Researcher: The target is a low molecular weight protein arginine phosphatase from Caldalkalibacillus: MKHILFVCTGNTCRSPLAESLLRHKAPELFHVQSAGIAAVEGGAAAEHVQRLLAEQGVQLDHQSQNVSPELMEWADLILTMTAAHQAILQDMYPEKKDTIYPLKKYVDPNCEQVNIMDPFGGDYHIYKFTMEEIDALLEQLKAKHMDE

The starting design is a 93-residue minibinder: RRSYLAFLTAAERERARQRMIRAFRRAVPLLREHGIDVDDEFALRIYRVFKRANDEGDLDLLDLDDADSAEARRRKERAILRIARELRRRRAQ

Structure prediction before any mutation:
Amino acid sequence: MKHILFVCTGNTCRSPLAESLLRHKAPELFHVQSAGIAAVEGGAAAEHVQRLLAEQGVQLDHQSQNVSPELMEWADLILTMTAAHQAILQDMYPEKKDTIYPLKKYVDPNCEQVNIMDPFGGDYHIYKFTMEEIDALLEQLKAKHMDE
Amino acid sequence: RRSYLAFLTAAERERARQRMIRAFRRAVPLLREHGIDVDDEFALRIYRVFKRANDEGDLDLLDLDDADSAEARRRKERAILRIARELRRRRAQ
Repeated sequence: MKHILFVCTGNTCRSPLAESLLRHKAPELFHVQSAGIAAVEGGAAAEHVQRLLAEQGVQLDHQSQNVSPELMEWADLILTMTAAHQAILQDMYPEKKDTIYPLKKYVDPNCEQVNIMDPFGGDYHIYKFTMEEIDALLEQLKAKHMDE
Repeated sequence: RRSYLAFLTAAERERARQRMIRAFRRAVPLLREHGIDVDDEFALRIYRVFKRANDEGDLDLLDLDDADSAEARRRKERAILRIARELRRRRAQ
């Protein structure tokens, strides 16, 4: 079973969505966590994230945390929301650089747009759009590892 | 010119790296509290400011999160906000 760590900046919007959705889709394939580059420890996921996951019947059990040496050792694969996140993590943990990828790039190496839009400051519909983009990418991730 | 890090042992370099990371992590939420919009690309630019400070031994920026006094913390917060605003202005130009 593969250990996946999703990373965004604050660990309140994109990475909790990705964590909860993947755990829901494929609990038999993955152990999943999420973390932030610069999170406030112990915080809740954004209210729109909580609402969207509840509407999908997806369990959310979340306290924001920062990336740590322990999480980096635990993870087999680190999937970031943007190339900027990847660049920061590769500098923080250069020995792990070959395990860190933007989620979009990992599932589609030929993608032109590498970054997942940050819904922060947006309304419910912006969050829903971001969730739907992540959900589609996670279906590709699941399919990629079922055939391996 | 030799970097500050070249004069450190491996253990000292690791402690310096952890201090830099802690300072960066506290700066991002602090900037957001003061109304600075920190998107992901701007977070990377801020990270590079702290990394350069670590390479050069600029302890004023690196001690942001170790300060115990309210006055020392406020001085560091003002310095961080000024640097972040300068980085944003240059990007907009």

How does it sit on the target?

Modeller: The structures and outcomes here are all computed, and none is confirmed by experiment. On the binder's first helix, I21 and F24 lie against target M92, R25 hydrogen bonds to the backbone of target I37 and V67, and V28 and P29 rest on target A38 and V40. On its second helix, D40 pairs with target R14, while L44, Y47 and K51 follow the target helix from A84 to M92.

Researcher: Is it correct to say that the R25Q mutant outperforms the starting design in binding the target?

Modeller: Yes, it is predicted to, and it becomes the running best. Glutamine keeps the hydrogen bonds to the backbone of target I37 and V67 and still lies against A38 and N66, though arginine's hydrogen bond to N66 goes. Binder F24 also gains contact with target I88. A shorter, neutral side chain may fit between these target loops more easily while still satisfying their backbone.

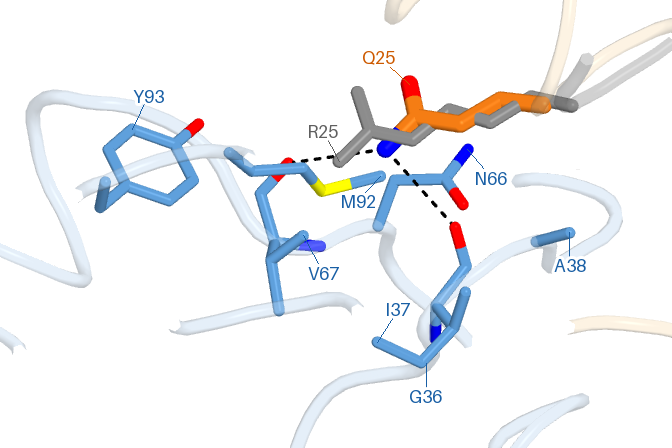
R25Q, with the old side chain in gray, the new one in orange and target residues including I37, A38, N66 and V67 in blue. These views use one predicted model apiece and draw its polar contacts as dashes; the text goes by what most predictions agree on, which may be fewer bonds.

Researcher: If D60E goes into the binder, is the complex more or less stable?

Modeller: About equally stable, by prediction, so D60 stays. This position is on the third helix, and neither acid makes lasting contact with the target.

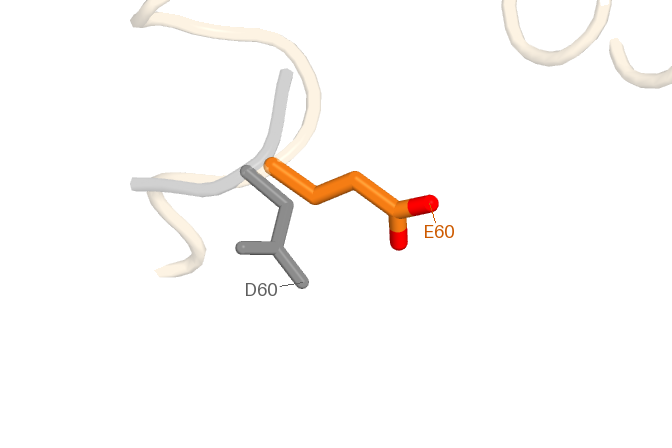
D60E, with no target residue near enough to be drawn.

Researcher: True or false: relative to the running best, Y47N favors binding.

Modeller: False; predicted binding is about the same, and tyrosine stays. Its ring lies against target I88, D91 and M92, whereas asparagine keeps only the I88 contact and a hydrogen bond to D91. Binder K51 also loses its salt bridge to target D91. New contacts from binder R17 to target P94 and from binder I21 to target Y93 may compensate.

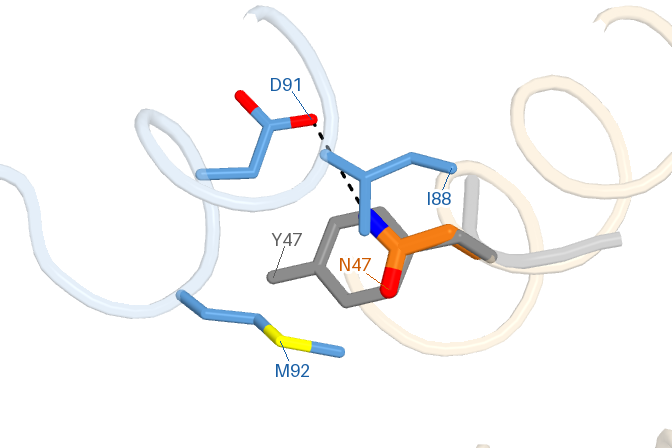
Y47N beside target I88, D91 and M92.

Researcher: Tell me whether Q25W affects how the binder binds the target.

Modeller: It seems to: predicted binding weakens, so glutamine remains. Tryptophan still bonds to the backbone of target I37 and touches N66, but gives up the V67 hydrogen bond and the A38 contact. Binder F24 also loses target I88. The rigid indole probably cannot bridge the loops as glutamine's amide does.

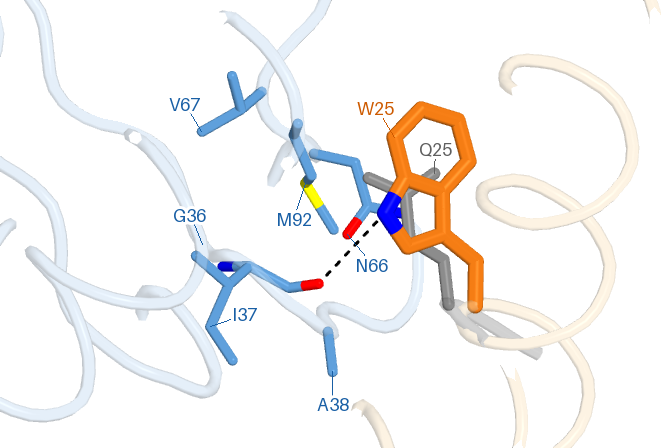
Q25W among target I37, A38, N66 and V67.

Researcher: Would Q25Y hurt how this binder sticks to the target?

Modeller: Yes, it's predicted to hurt, and it is dropped. Tyrosine leans on target I37, N66 and M92 and keeps the V67 backbone bond, but loses the bond to I37 and the contact with A38. Binder R17 settles against target M92, while binder F24 and P29 part from target I88 and V40. Each aromatic bonds to just one side of the gap, which suggests that added bulk cannot replace the bridge.

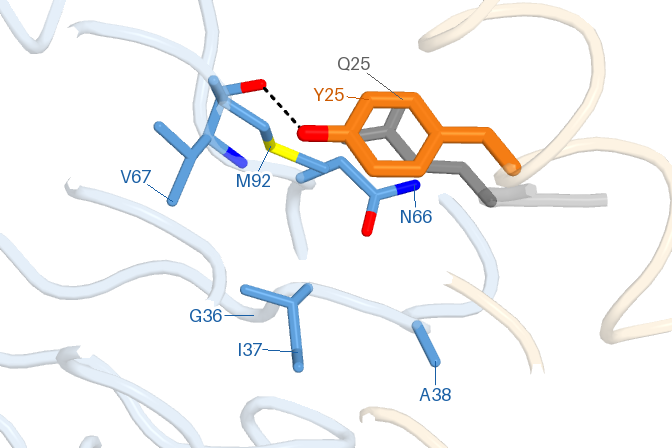
Q25Y among target I37, N66, V67 and M92.

Researcher: Describe how the D40N mutant binds compared with the running best.

Modeller: It is predicted to bind far more weakly, so aspartate stays. Asparagine keeps the hydrogen bonds to target T9 and H85, but loses the salt bridge with R14 and the close fit against T82 and H85. Binder L44 also slips off target A84. Since the side chains are nearly the same size, the negative charge is probably what matters, even with the like charge of target D118 nearby.

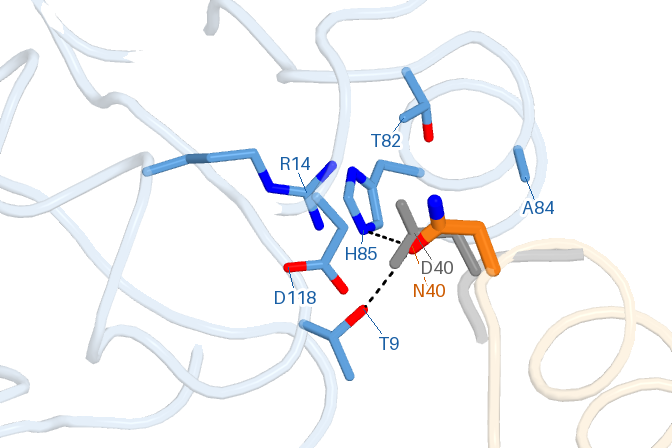
D40N with target T9, R14, T82, H85 and D118.

Researcher: Is it correct to say that the L61P mutant outperforms the running best?

Modeller: Yes, it is predicted to bind better, so the running best now carries R25Q and L61P. Neither leucine nor proline at this third-helix position has a persistent contact with the target, and binder F24 loses its contact with target I88, so the contacts don't explain the gain. Proline restricts the backbone and might alter how the helices settle, but that is conjecture.

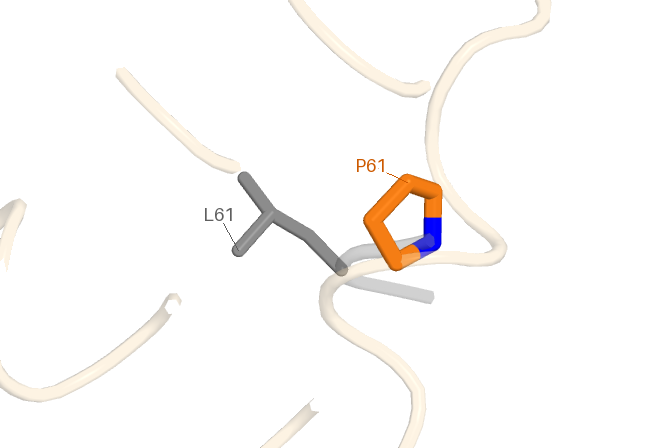
L61P, with no target residue within drawing range.

Researcher: With E41D in the binder, is the complex more or less stable?

Modeller: About equally stable as modelled, so E41 stays. Although it neighbors binder D40 on the second helix, it only grazes target A84, and the shorter acid does likewise.

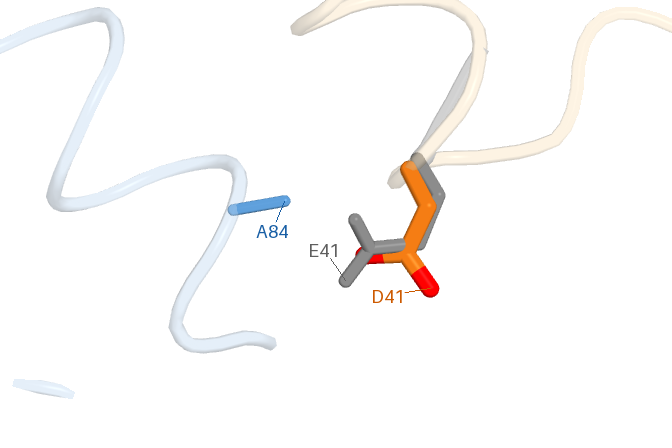
E41D near target A84.

Researcher: True or false: P29L favors binding relative to the running best.

Modeller: False; binding is expected to be essentially unaffected, and proline is retained. On the first helix, proline rests against target V40, while leucine only brushes A38, A39 and V40. The larger hydrophobic side chain appears to find no pocket on this loop.

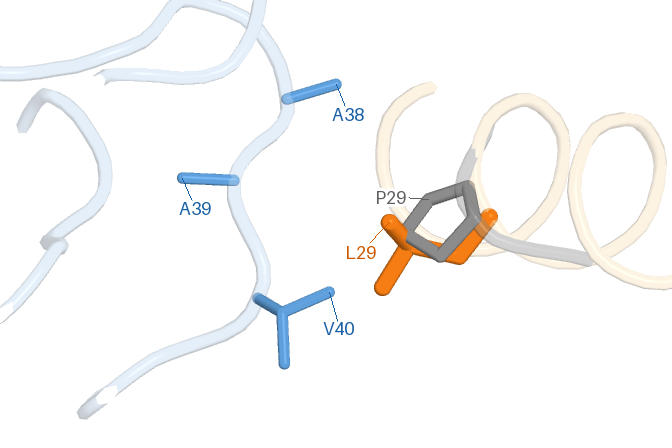
P29L beside target A38, A39 and V40.

Researcher: Tell me whether S3N affects binding.

Modeller: It doesn't appear to in the prediction, so serine stays. The mutation swaps small polar residues in a loop near the binder's amino terminus, and neither engages the target consistently.

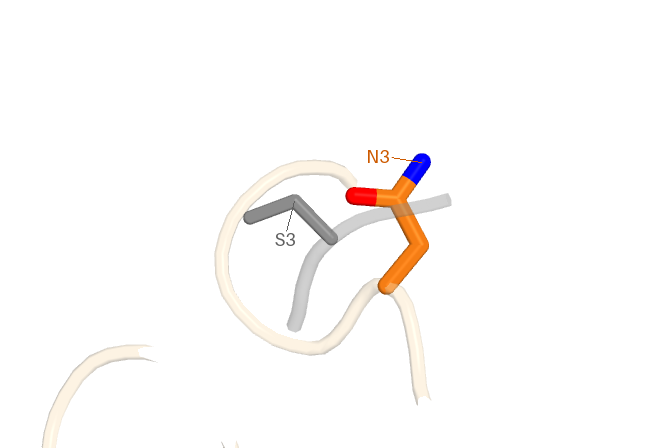
S3N, with no target residue close enough to show.

Researcher: Would D40N hurt binding now that the binder carries L61P?

Modeller: Yes, it's predicted to hurt badly, and it is again left out. Of aspartate's contacts, asparagine keeps only the hydrogen bond to target H85, so the T9 bond goes along with the R14 salt bridge. Binder L44 loses both target A84 and A87. This suggests that the charged residue also helps seat the neighboring turn of the second helix.

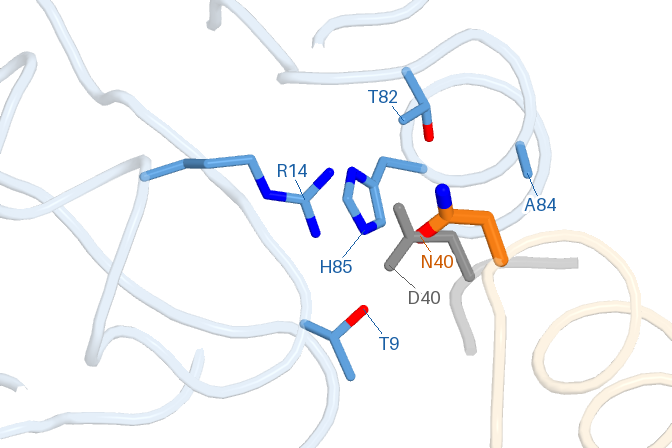
D40N with target T9, R14, T82, A84 and H85.

Researcher: Describe how the E41H mutant binds compared with the running best.

Modeller: Its computed binding is much the same, and it isn't adopted. Histidine, like glutamate, merely skims target A84. Removing a negative charge seems harmless here, probably because E41, unlike its neighbor D40, has no salt bridge to the target.

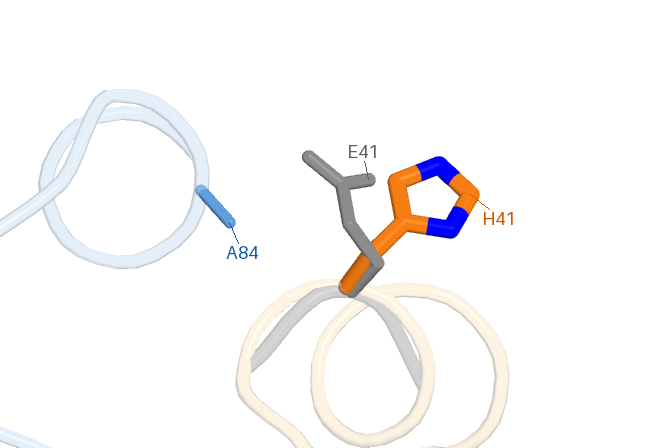
E41H next to target A84.

Researcher: Is it correct to say that Y47N, added on top of R25Q and L61P, outperforms the running best?

Modeller: No; predicted performance is on par, so Y47 remains. Asparagine touches only target I88, giving up tyrosine's contacts with D91 and M92. Binder Q25 also loses its bond to the target I37 backbone. The salt bridge to target D91 passes from binder K51 to R48, and binder R17 reaches target P94, which together may offset the losses.

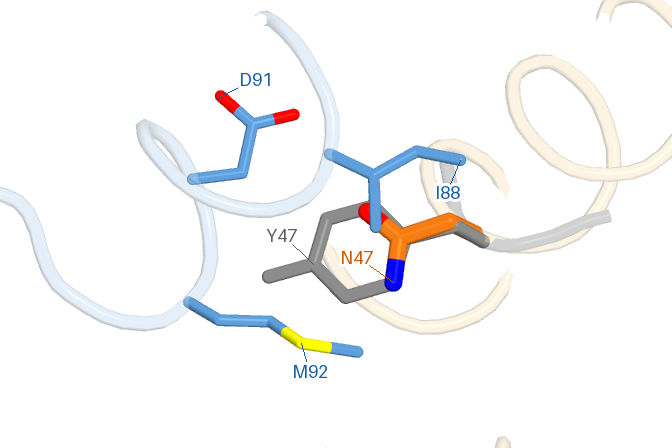
Y47N facing target I88, D91 and M92.

Researcher: If P29M goes in, is the complex more or less stable?

Modeller: It is predicted to be about equally stable, and the running best is unchanged. Methionine gives up proline's contact with target V40 and only glances off A39. Meanwhile binder R32 hydrogen bonds to the backbone of target A38, and binder R17 meets target P94. As with leucine, the close fit against target V40 looks dispensable.

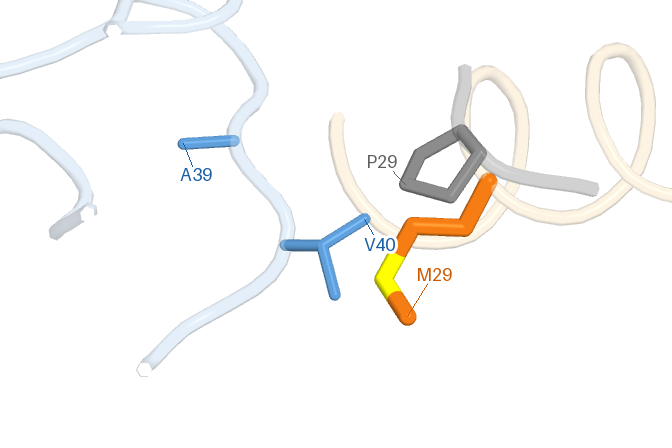
P29M near target A39 and V40.

Researcher: True or false: relative to the running best, Q18R favors binding.

Modeller: False; modelled binding hardly changes, so Q18 stays. This first-helix glutamine lies against target P69, which arginine touches only lightly. The added positive charge forms no salt bridge with the target, and the looser contact seems to cost little.

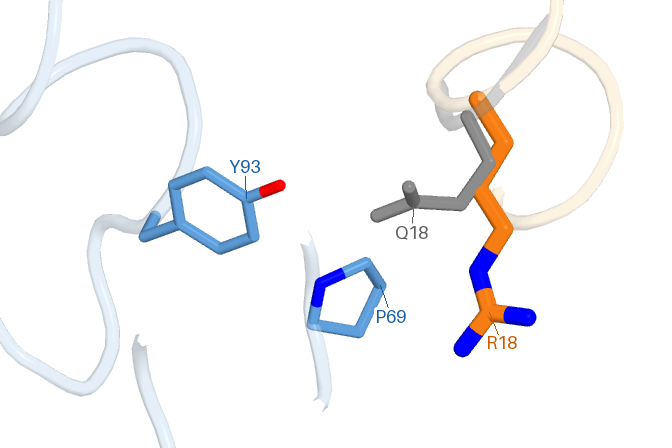
Q18R beside target P69 and Y93.

Researcher: Tell me whether D66P affects how the binder holds the target.

Modeller: It isn't predicted to, and aspartate is kept. Proline could stiffen this binder loop, but neither residue stays in contact with the target.

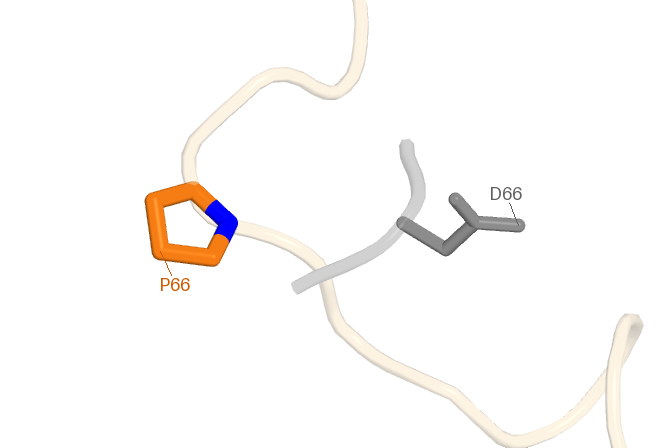
D66P, with the old binder laid onto the new pose and no target residue near enough to be drawn.

Researcher: Which design is best overall?

Modeller: The one carrying R25Q and L61P, which has a confidently modelled interface and is predicted to bind better than the start: RRSYLAFLTAAERERARQRMIRAFQRAVPLLREHGIDVDDEFALRIYRVFKRANDEGDLDPLDLDDADSAEARRRKERAILRIARELRRRRAQ

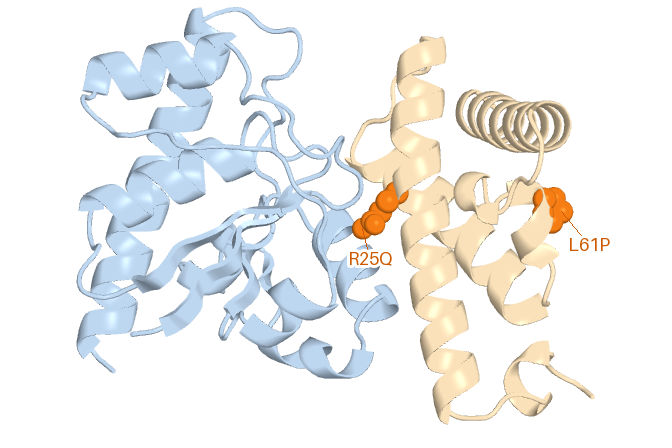
The whole final complex, with the target pale blue, the binder pale orange and the side chains changed by R25Q and L61P as orange spheres.

Researcher: What does this target want from a binder?

Modeller: The predictions most strongly favor a negative charge at binder position 40, where aspartate pairs with target R14 and hydrogen bonds to T9 and H85. At binder position 25 they favor glutamine, a neutral, medium-sized side chain that links the backbone of target I37 and V67. They also favor proline at binder position 61, for reasons the contacts don't reveal.

Binder I21, F24, V28 and L44 cover the target's hydrophobic surface around I37, A38, I88 and M92, so nonpolar side chains look appropriate there, though no mutant tests them. Binder positions 18, 29, 41 and 47 tolerate the replacements tried without gaining from them. What the predictions disfavor is a bulky aromatic at binder position 25 and, above all, a neutral amide in place of D40.